Researcher: The target is the heme-transporting ATPase CcmA from Gammaproteobacteria: MRLDVVGLHCTRGYRSLFSELAFTLEAGQLLLVEGHNGSGKTTLLKTLAGLREPDAGQVLWEQQQPIVWLGHSNGIKDDLTALENLQMMQVMAGADSLLRRDAKSCISTLERMGLAGNGHRFPRHFSAGMKRRLALCRLLLSSACLWILDEPQAALDKAGIQLFEALLAEHLAQGGSAIMTSHHHVGLQGSHIQRLLLAA

The starting binder is a nanobody: EVQLVESGGGLVQAGGSLRLSCAASGFTYPPNLMTWYRQAPGKEREWVAAIVGRRFTLYADSVKGRFTISRDNSKNTVYLQMNSLKPEDTAVYYCNVVVVGLRLKADDYWGQGTQVTVSS

Co-folded model of the target and the binder:
């Protein structure tokens, strides 16, 4: 599994956000995208996730495998219970997937994300941190090898950040890859972290 | 005993309509997730439309705007209204139902399938 980015160029209006951007991301690697607010971090992540077109260049995703996207928005439906939100995520994760609709899997995911006992509750009654934990459940419900995460730790307390870091470490150890932004220090170790600084 | 009975399939010309039904009986609790799948010859089974909870609907891109899923809770029945049918919609259509009880105990059920054939 490999992602190759060649000559990538994106603008906003008349302003170039980045140009001639190139990098390679391999299995087991984390790409940490850094830069000031307004430097184009979210634009880059959306472009890599296929949610917008670059103005030039190519994003070459080897094997065309599925990607999990988590943006600033949680993508949570307030009119569905927590459990129903996870069931929705399972349906959307794979048309042919036999991994879906197993409510035991959804229940164990809620427990792992620190939401035990909340399966029948509606997210409109959740704190911002609980909603972010619920949104992060999609990482456990998907078999995608590539995670693209825009500030995934936002709204999480210390325990929630540690939980997310454990999930990320586990994903990388299994040969998965990730691209993320963060305003916080990422507590992962080692040579499998690649950093990309977007300059204004 | 839980039973799912699909009906409403058949042969129809392109541009036509069919309405599939999935009658569900024997449940202690109302279904939490009801999904229509389809499987064309030589292809893998794919989801088509789903209702999550009481009324939240989801559609695969290939059928969006043409198919409508609905449920009648008084009859424990889910429907799939299929309009503007295309030959590519030819498949066996399956109903899948997930029930989660008060103790968060989950059960998953499948119907036997109903054939839809769209001629050009």
């Amino acid at each position: 599994m490999r992602l190759d980015v060649v000559g990538l160029h994106c603008t906003r209006g008349y302003r170039s956000l980045f140009s001639e951007l190139a990098f390679t991301l391999e299995a087991g690697q984390l790409l940490l995208v850094e830069g000031h607010n307004g430097s184009g971090k979210t634009t880059l992540l959306k472009t890599l996730a296929g949610l917008r077109e670059p103005d030039a260049g190519q994003v070459l995703w080897e094997q065309q495998q599925p990607i999990v996207w988590l943006g600033h928005s949680n993508g949570i439906k307030d009119d569905l219970t927590a459990l129903e939100n996870l069931q929705m995520m399972q349906v959307m994760a794979g048309a042919d997937s036999l991994l879906r609709r197993d409510a035991k899997s959804c229940i164990s995911t809620l427990e792992r994300m620190g939401l035990a006992g909340n399966g029948h509750r509606f997210p409109r009654h959740f704190s911002a941190g609980m909603k972010r934990r619920l949104a992060l459940c999609r990482l456990l419900l998907s078999s995608a090898c590539l995670w693209i995460l825009d500030e995934p730790q936002a709204a999480l307390d210390k325990a929630g950040i540690q939980l997310f870091e454990a999930l990320l470490a586990e994903h990388l150890a299994q040969g998965g890859s990730a691209i993320m932004t963060s305003h916080h220090h990422v507590g992962l170790q080692g040579s499998h972290i690649q950093r990309l600084l977007l300059a204004a | 005993e839980v039973q799912l009975v699909e009906s409403g399939g058949g042969l129809v010309q392109a541009g036509g309509s069919l309405r599939l039904s999935c009658a569900a009986s024997g449940f202690t609790y109302p279904p939490n997730l009801m999904t229509w799948y389809r499987q064309a010859p030589g292809k893998e089974r794919e989801w088509v439309a789903a209702i999550v909870g009481r009324r939240f609907t989801l559609y695969a891109d290939s059928v969006k705007g043409r198919f409508t899923i609905s449920r009648d809770n008084s009859k424990n029945t889910v429907y799939l209204q299929m309009n503007s049918l295309k030959p590519e919609d030819t498949a066996v259509y399956y109903c899948n139902v997930v029930v989660v009880g008060l103790r968060l105990k989950a059960d998953d059920y499948w119907g036997q399938g109903t054939q839809v054939t769209v001629s050009s």

Where do they meet?

Modeller: On a mostly helical stretch of the target, from Lys77 to His120. The binder's CDR2 covers target Leu80, Met88, Val91 and Met92, CDR1 lies against Gln87, Val91 and Arg101, and CDR3 reaches Ile107 and His120. Numbering is sequential along each chain, with no antibody scheme. All structures and outcomes here are computed predictions, plausible but unconfirmed by measurement.

Researcher: Can I order L33Y without worrying about losing binding?

Modeller: No, predicted binding drops. Binder Leu33 in CDR1 rests against target Gln87, Val91 and Arg101. With tyrosine, no reliable binding arrangement emerges, perhaps because the ring is too bulky.

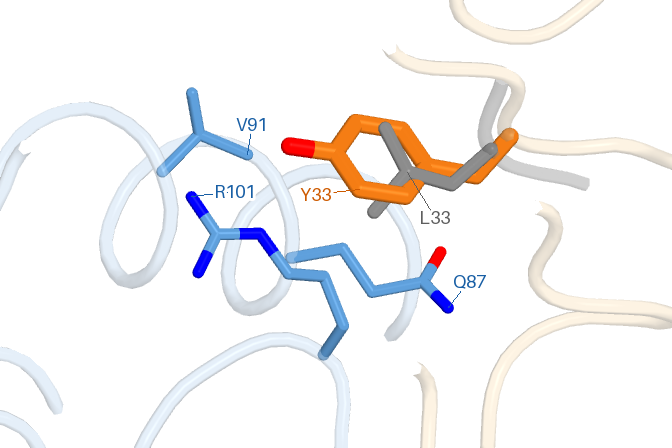
L33Y near target Gln87, Val91 and Arg101, with the old side chain gray, the new one orange and target residues blue. Only one of the repeated predictions is pictured each time, with dashes for its possible hydrogen bonds; the text counts only contacts that most of the models share.

Researcher: Is L33F an improvement over the starting design?

Modeller: No, it is a predicted step backward, again without a dependable pose. Phenylalanine lacks tyrosine's hydroxyl, so the ring itself is the likelier problem. The starting design remains the current lead.

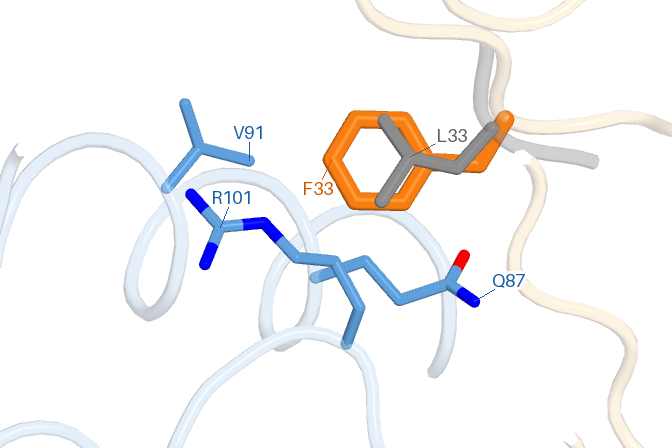
L33F beside target Gln87, Val91 and Arg101.

Researcher: Is binding enhanced by T35Q?

Modeller: Yes, greatly, in the prediction. Binder Thr35 in CDR1 has no stable target contact, whereas glutamine hydrogen-bonds to target Arg101. The longer side chain probably brings its amide within reach of the arginine. Although binder Leu58 loses contact with target Met88, this design becomes the current lead.

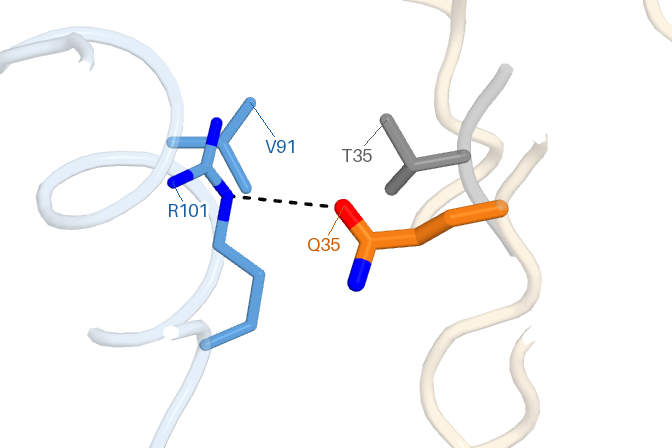
T35Q with target Val91 and Arg101.

Researcher: Where does V52Y/A106D stand relative to the current lead?

Modeller: Far behind in predicted binding. Binder Val52 sits against target Leu80, Glu84 and Met88, and binder Ala106 against target Ala103. The variant cannot be placed reliably. Crowding by tyrosine or a poorly accommodated charge could be responsible, but the two are not separated.

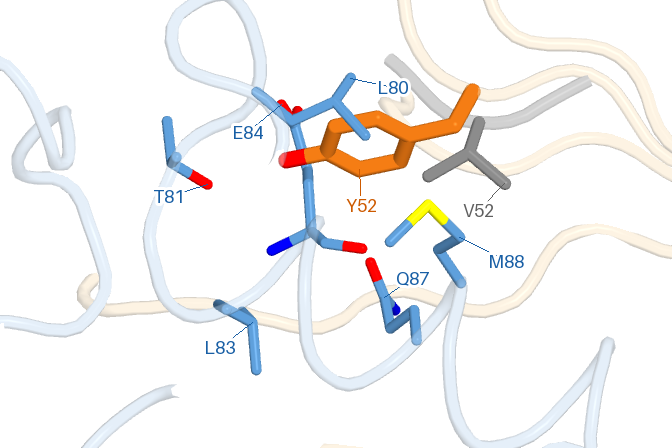
V52Y among target Leu80, Glu84, Gln87 and Met88.

Researcher: Tell me whether A50D/L104F gains or loses affinity.

Modeller: It is predicted to lose a great deal. Binder Ala50 touches target Val91, and binder Leu104 meets target Ile107 and His120. No trustworthy pose remains. Burying aspartate against valine would be costly, though neither mutation is tested alone.

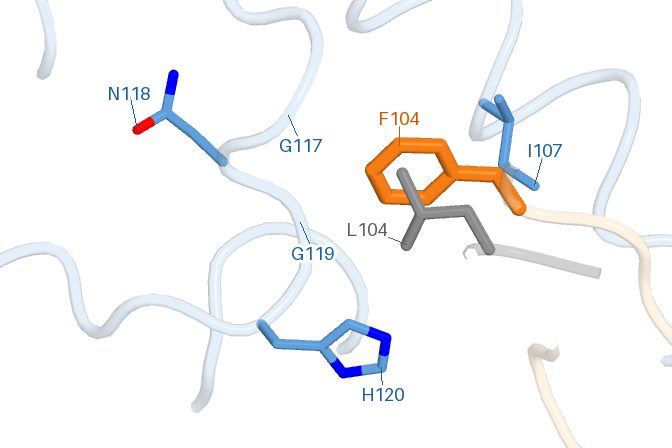
L104F near target Ile107, Gly117 and His120.

Researcher: Can I order G53P/L58D without risking binding?

Modeller: No, binding is expected to fall sharply, and the placement becomes uncertain. Binder Gly53 only grazes target Leu80 and Glu84, while binder Leu58 lies on target Val91 and Met92. Proline may distort CDR2, and aspartate would put a charge on an oily surface. Either could hurt.

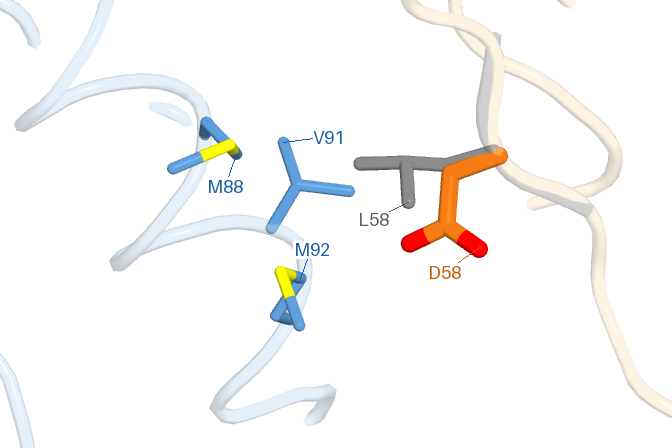
L58D with target Met88, Val91 and Met92.

Researcher: Is L58F/G101D an improvement over the current lead?

Modeller: No, it is predicted to be on par. Binder Phe58 keeps target Val91 and Met92 and adds Met88, while binder Asp101 retains glycine's backbone hydrogen bond to target His120. Binder Phe56 and Leu104 also pick up target Asp79 and Gly117, respectively. The added contacts bring no clear benefit, so the current lead still carries only T35Q.

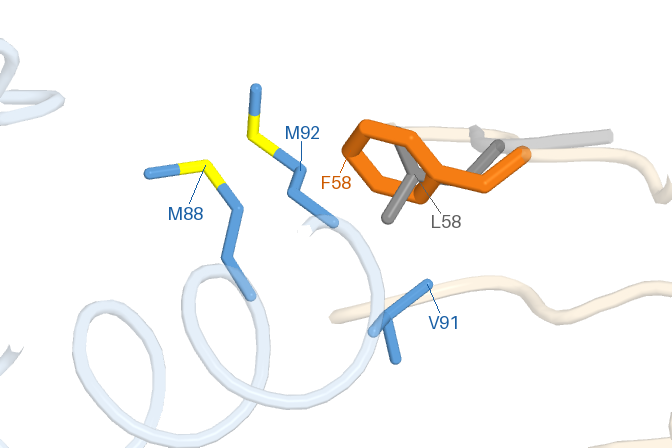
L58F beside target Met88, Val91 and Met92.

Researcher: Does D108P enhance binding?

Modeller: No, modelled binding is diminished. Neither residue at binder position 108 holds a lasting target contact, yet binder Gly101 loses its hydrogen bond to target His120, and binder Leu104 also leaves that histidine. Proline's restricted backbone may reshape CDR3.

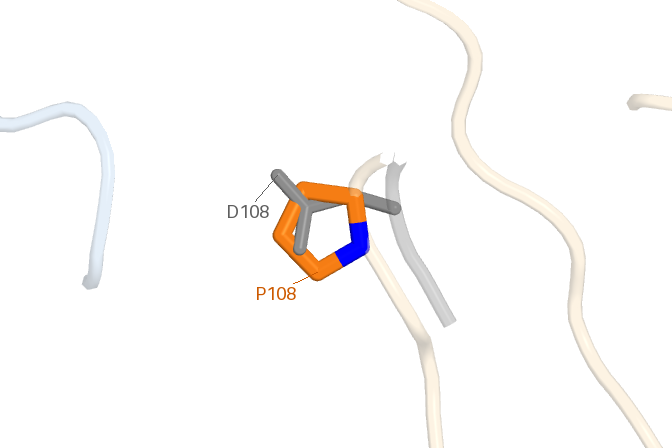
D108P, with no target residue close enough to draw.

Researcher: Where does G101V stand against the current lead?

Modeller: Far behind, by prediction, with no convincing pose. Binder Gly101 bonds to target His120 through its backbone, as aspartate also can. Glycine therefore seems dispensable, but valine, which branches next to the backbone, may not suit this loop.

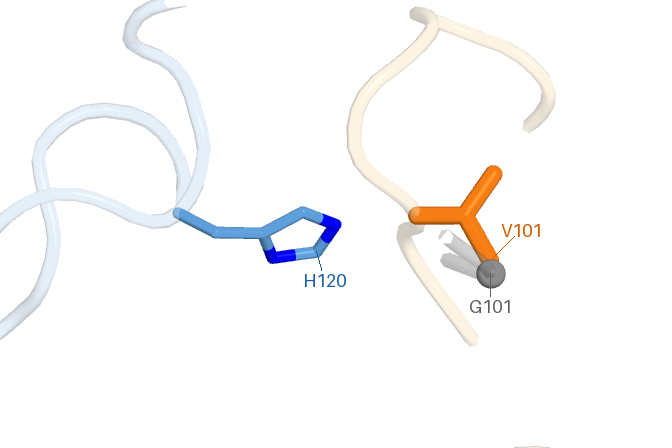
G101V near target His120.

Researcher: Does F56W/L104F gain or lose affinity?

Modeller: It loses predicted affinity. Binder Trp56 keeps phenylalanine's contacts with target Lys77, Leu80 and Met88 and adds a hydrogen bond to Asp79. Binder Phe104 keeps target Ile107 and His120 and adds Gly117 and Gly119, while binder Leu58 regains target Met88. These richer contacts do not explain the loss.

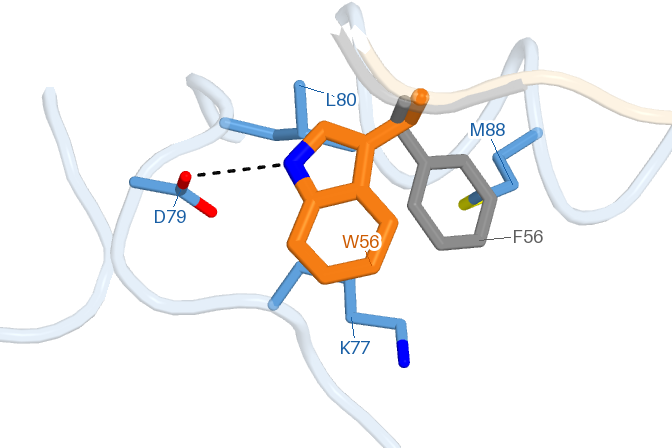
F56W with target Lys77, Asp79, Leu80 and Met88.

Researcher: Can I order F56G and expect to keep binding?

Modeller: No, computed binding drops steeply, and no reliable pose remains. Glycine removes the binder ring that covers target Lys77, Leu80 and Met88, probably sacrificing hydrophobic packing and loosening CDR2.

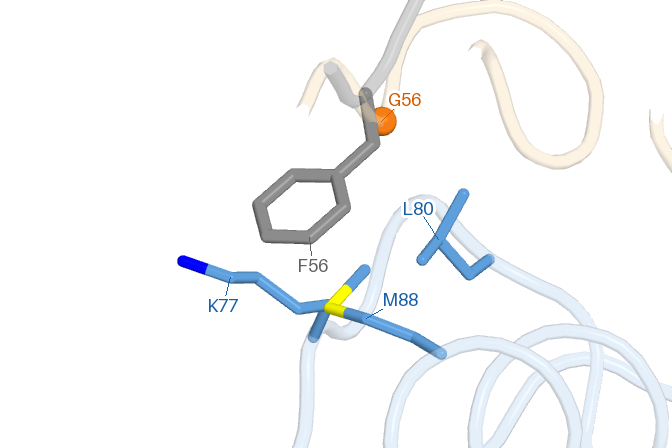
F56G beside target Lys77, Leu80 and Met88.

Researcher: Is A106F an improvement on the current lead?

Modeller: No, it is predicted to be a large step backward. Binder Phe106 keeps alanine's contact with target Ala103 and adds Asp102. The contacts alone do not account for this, though a large nonpolar ring may sit poorly beside that acid.

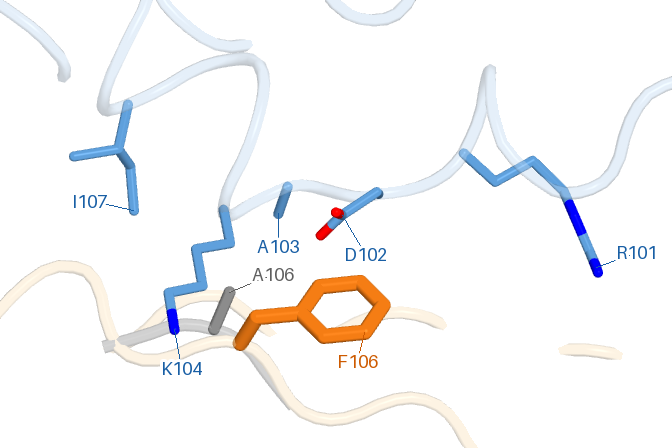
A106F near target Asp102, Ala103 and Lys104.

Researcher: Is binding enhanced by L33Q?

Modeller: No, it is greatly diminished in the prediction. In the current lead, binder Leu33 contacts target Gln87 and Val91, and glutamine leaves the pose uncertain. Together with the aromatic replacements, this suggests a preference for a medium-sized, nonpolar side chain.

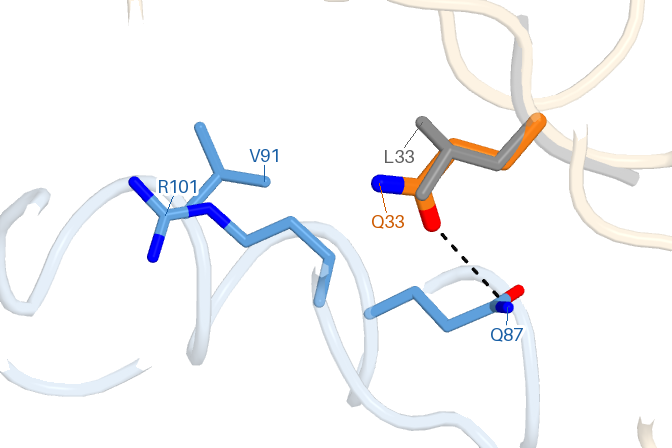
L33Q with target Gln87, Val91 and Arg101.

Researcher: Where does L104Y stand relative to the current lead?

Modeller: Far ahead in predicted binding. Binder Tyr104 keeps leucine's contacts with target Ile107 and His120, spreads onto Gly117 and Gly119, and hydrogen-bonds to both glycines' backbones. Phenylalanine reaches the same residues without those bonds, so the hydroxyl probably matters, although L104F appears only alongside other mutations. The current lead is now T35Q/L104Y.

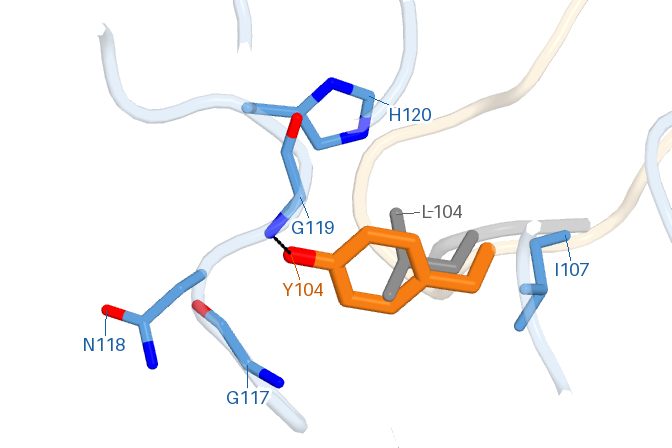
L104Y among target Ile107, Gly117, Gly119 and His120.

Researcher: Tell me whether L58Y/Y104E gains or loses affinity.

Modeller: It is expected to lose heavily. Binder Glu104 still bonds to both target glycines but no longer lies against Gly119 or His120. Binder Tyr58 adds target Met88, while binder Phe56 trades that methionine for target Asp79. Hydrogen bonds without the ring may be insufficient at 104, but L58Y could share the blame.

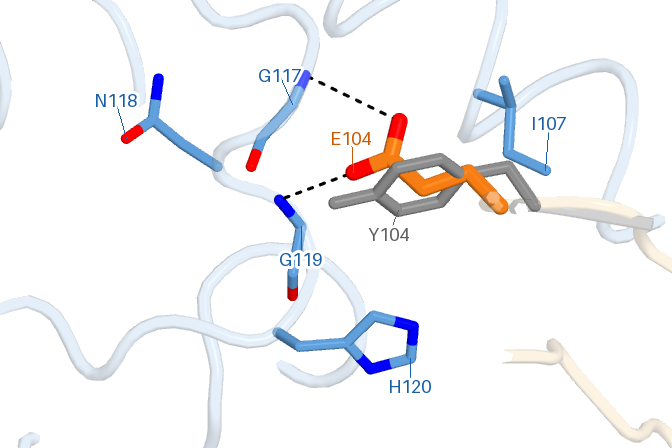
Y104E near target Ile107, Gly117, Gly119 and His120.

Researcher: Can I order Y29H/G101D without worrying about losing binding?

Modeller: Yes, binding is predicted to improve, and this becomes the current lead. Binder Tyr29 has no consistent contact, whereas histidine brushes target His120. Binder Asp101 preserves the backbone bond to that residue. Farther away, binder Gln35 bonds to the backbone of target Arg100, and binder Tyr37 settles against target Ser97, bonding to its backbone. A small shift in the binder's seating may explain the gain, but neither mutation can be credited alone.

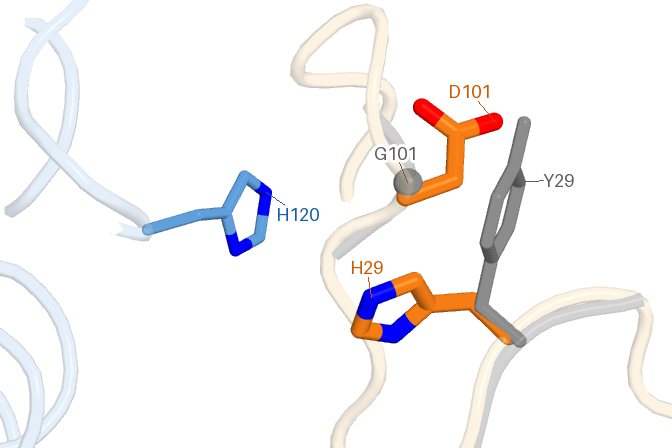
Y29H and G101D with target His120.

Researcher: Which design is best overall?

Modeller: Y29H/T35Q/G101D/L104Y, which has a confidently modelled interface and is predicted to bind far better than the start: EVQLVESGGGLVQAGGSLRLSCAASGFTHPPNLMQWYRQAPGKEREWVAAIVGRRFTLYADSVKGRFTISRDNSKNTVYLQMNSLKPEDTAVYYCNVVVVDLRYKADDYWGQGTQVTVSS

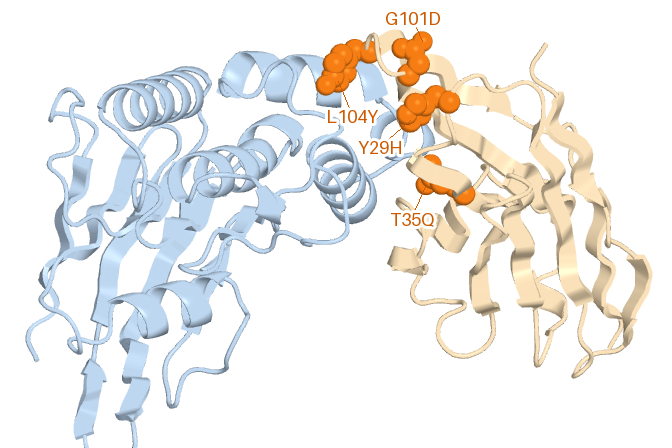
The whole final complex, with the target pale blue, the binder pale orange and side chains that differ from the start as orange spheres.

Researcher: What does this target want from a binder?

Modeller: The predictions favor hydrophobic packing flanked by well-placed hydrogen bonds. The clearest gains come from binder Gln35, long enough to reach target Arg101 or the Arg100 backbone, and binder Tyr104, which combines a ring with bonds to the target's Gly117 to His120 loop. Binder His29 and Asp101 are favored as a pair.

Nonpolar binder residues Leu33, Val52, Phe56 and Leu58 suit the patch around target Leu80, Met88, Val91 and Met92. The predictions also favor keeping the binder's small Ala106 and its Asp108, which forms a salt bridge with target Arg101 in the final design.

In the binder, they argue against rings or glutamine at 33, glycine at 56, valine at 101, phenylalanine at 106 and proline at 108. Acids facing the hydrophobic patch also look unfavorable, though that evidence comes from paired mutations. Extra contacts alone do not reliably improve predicted binding.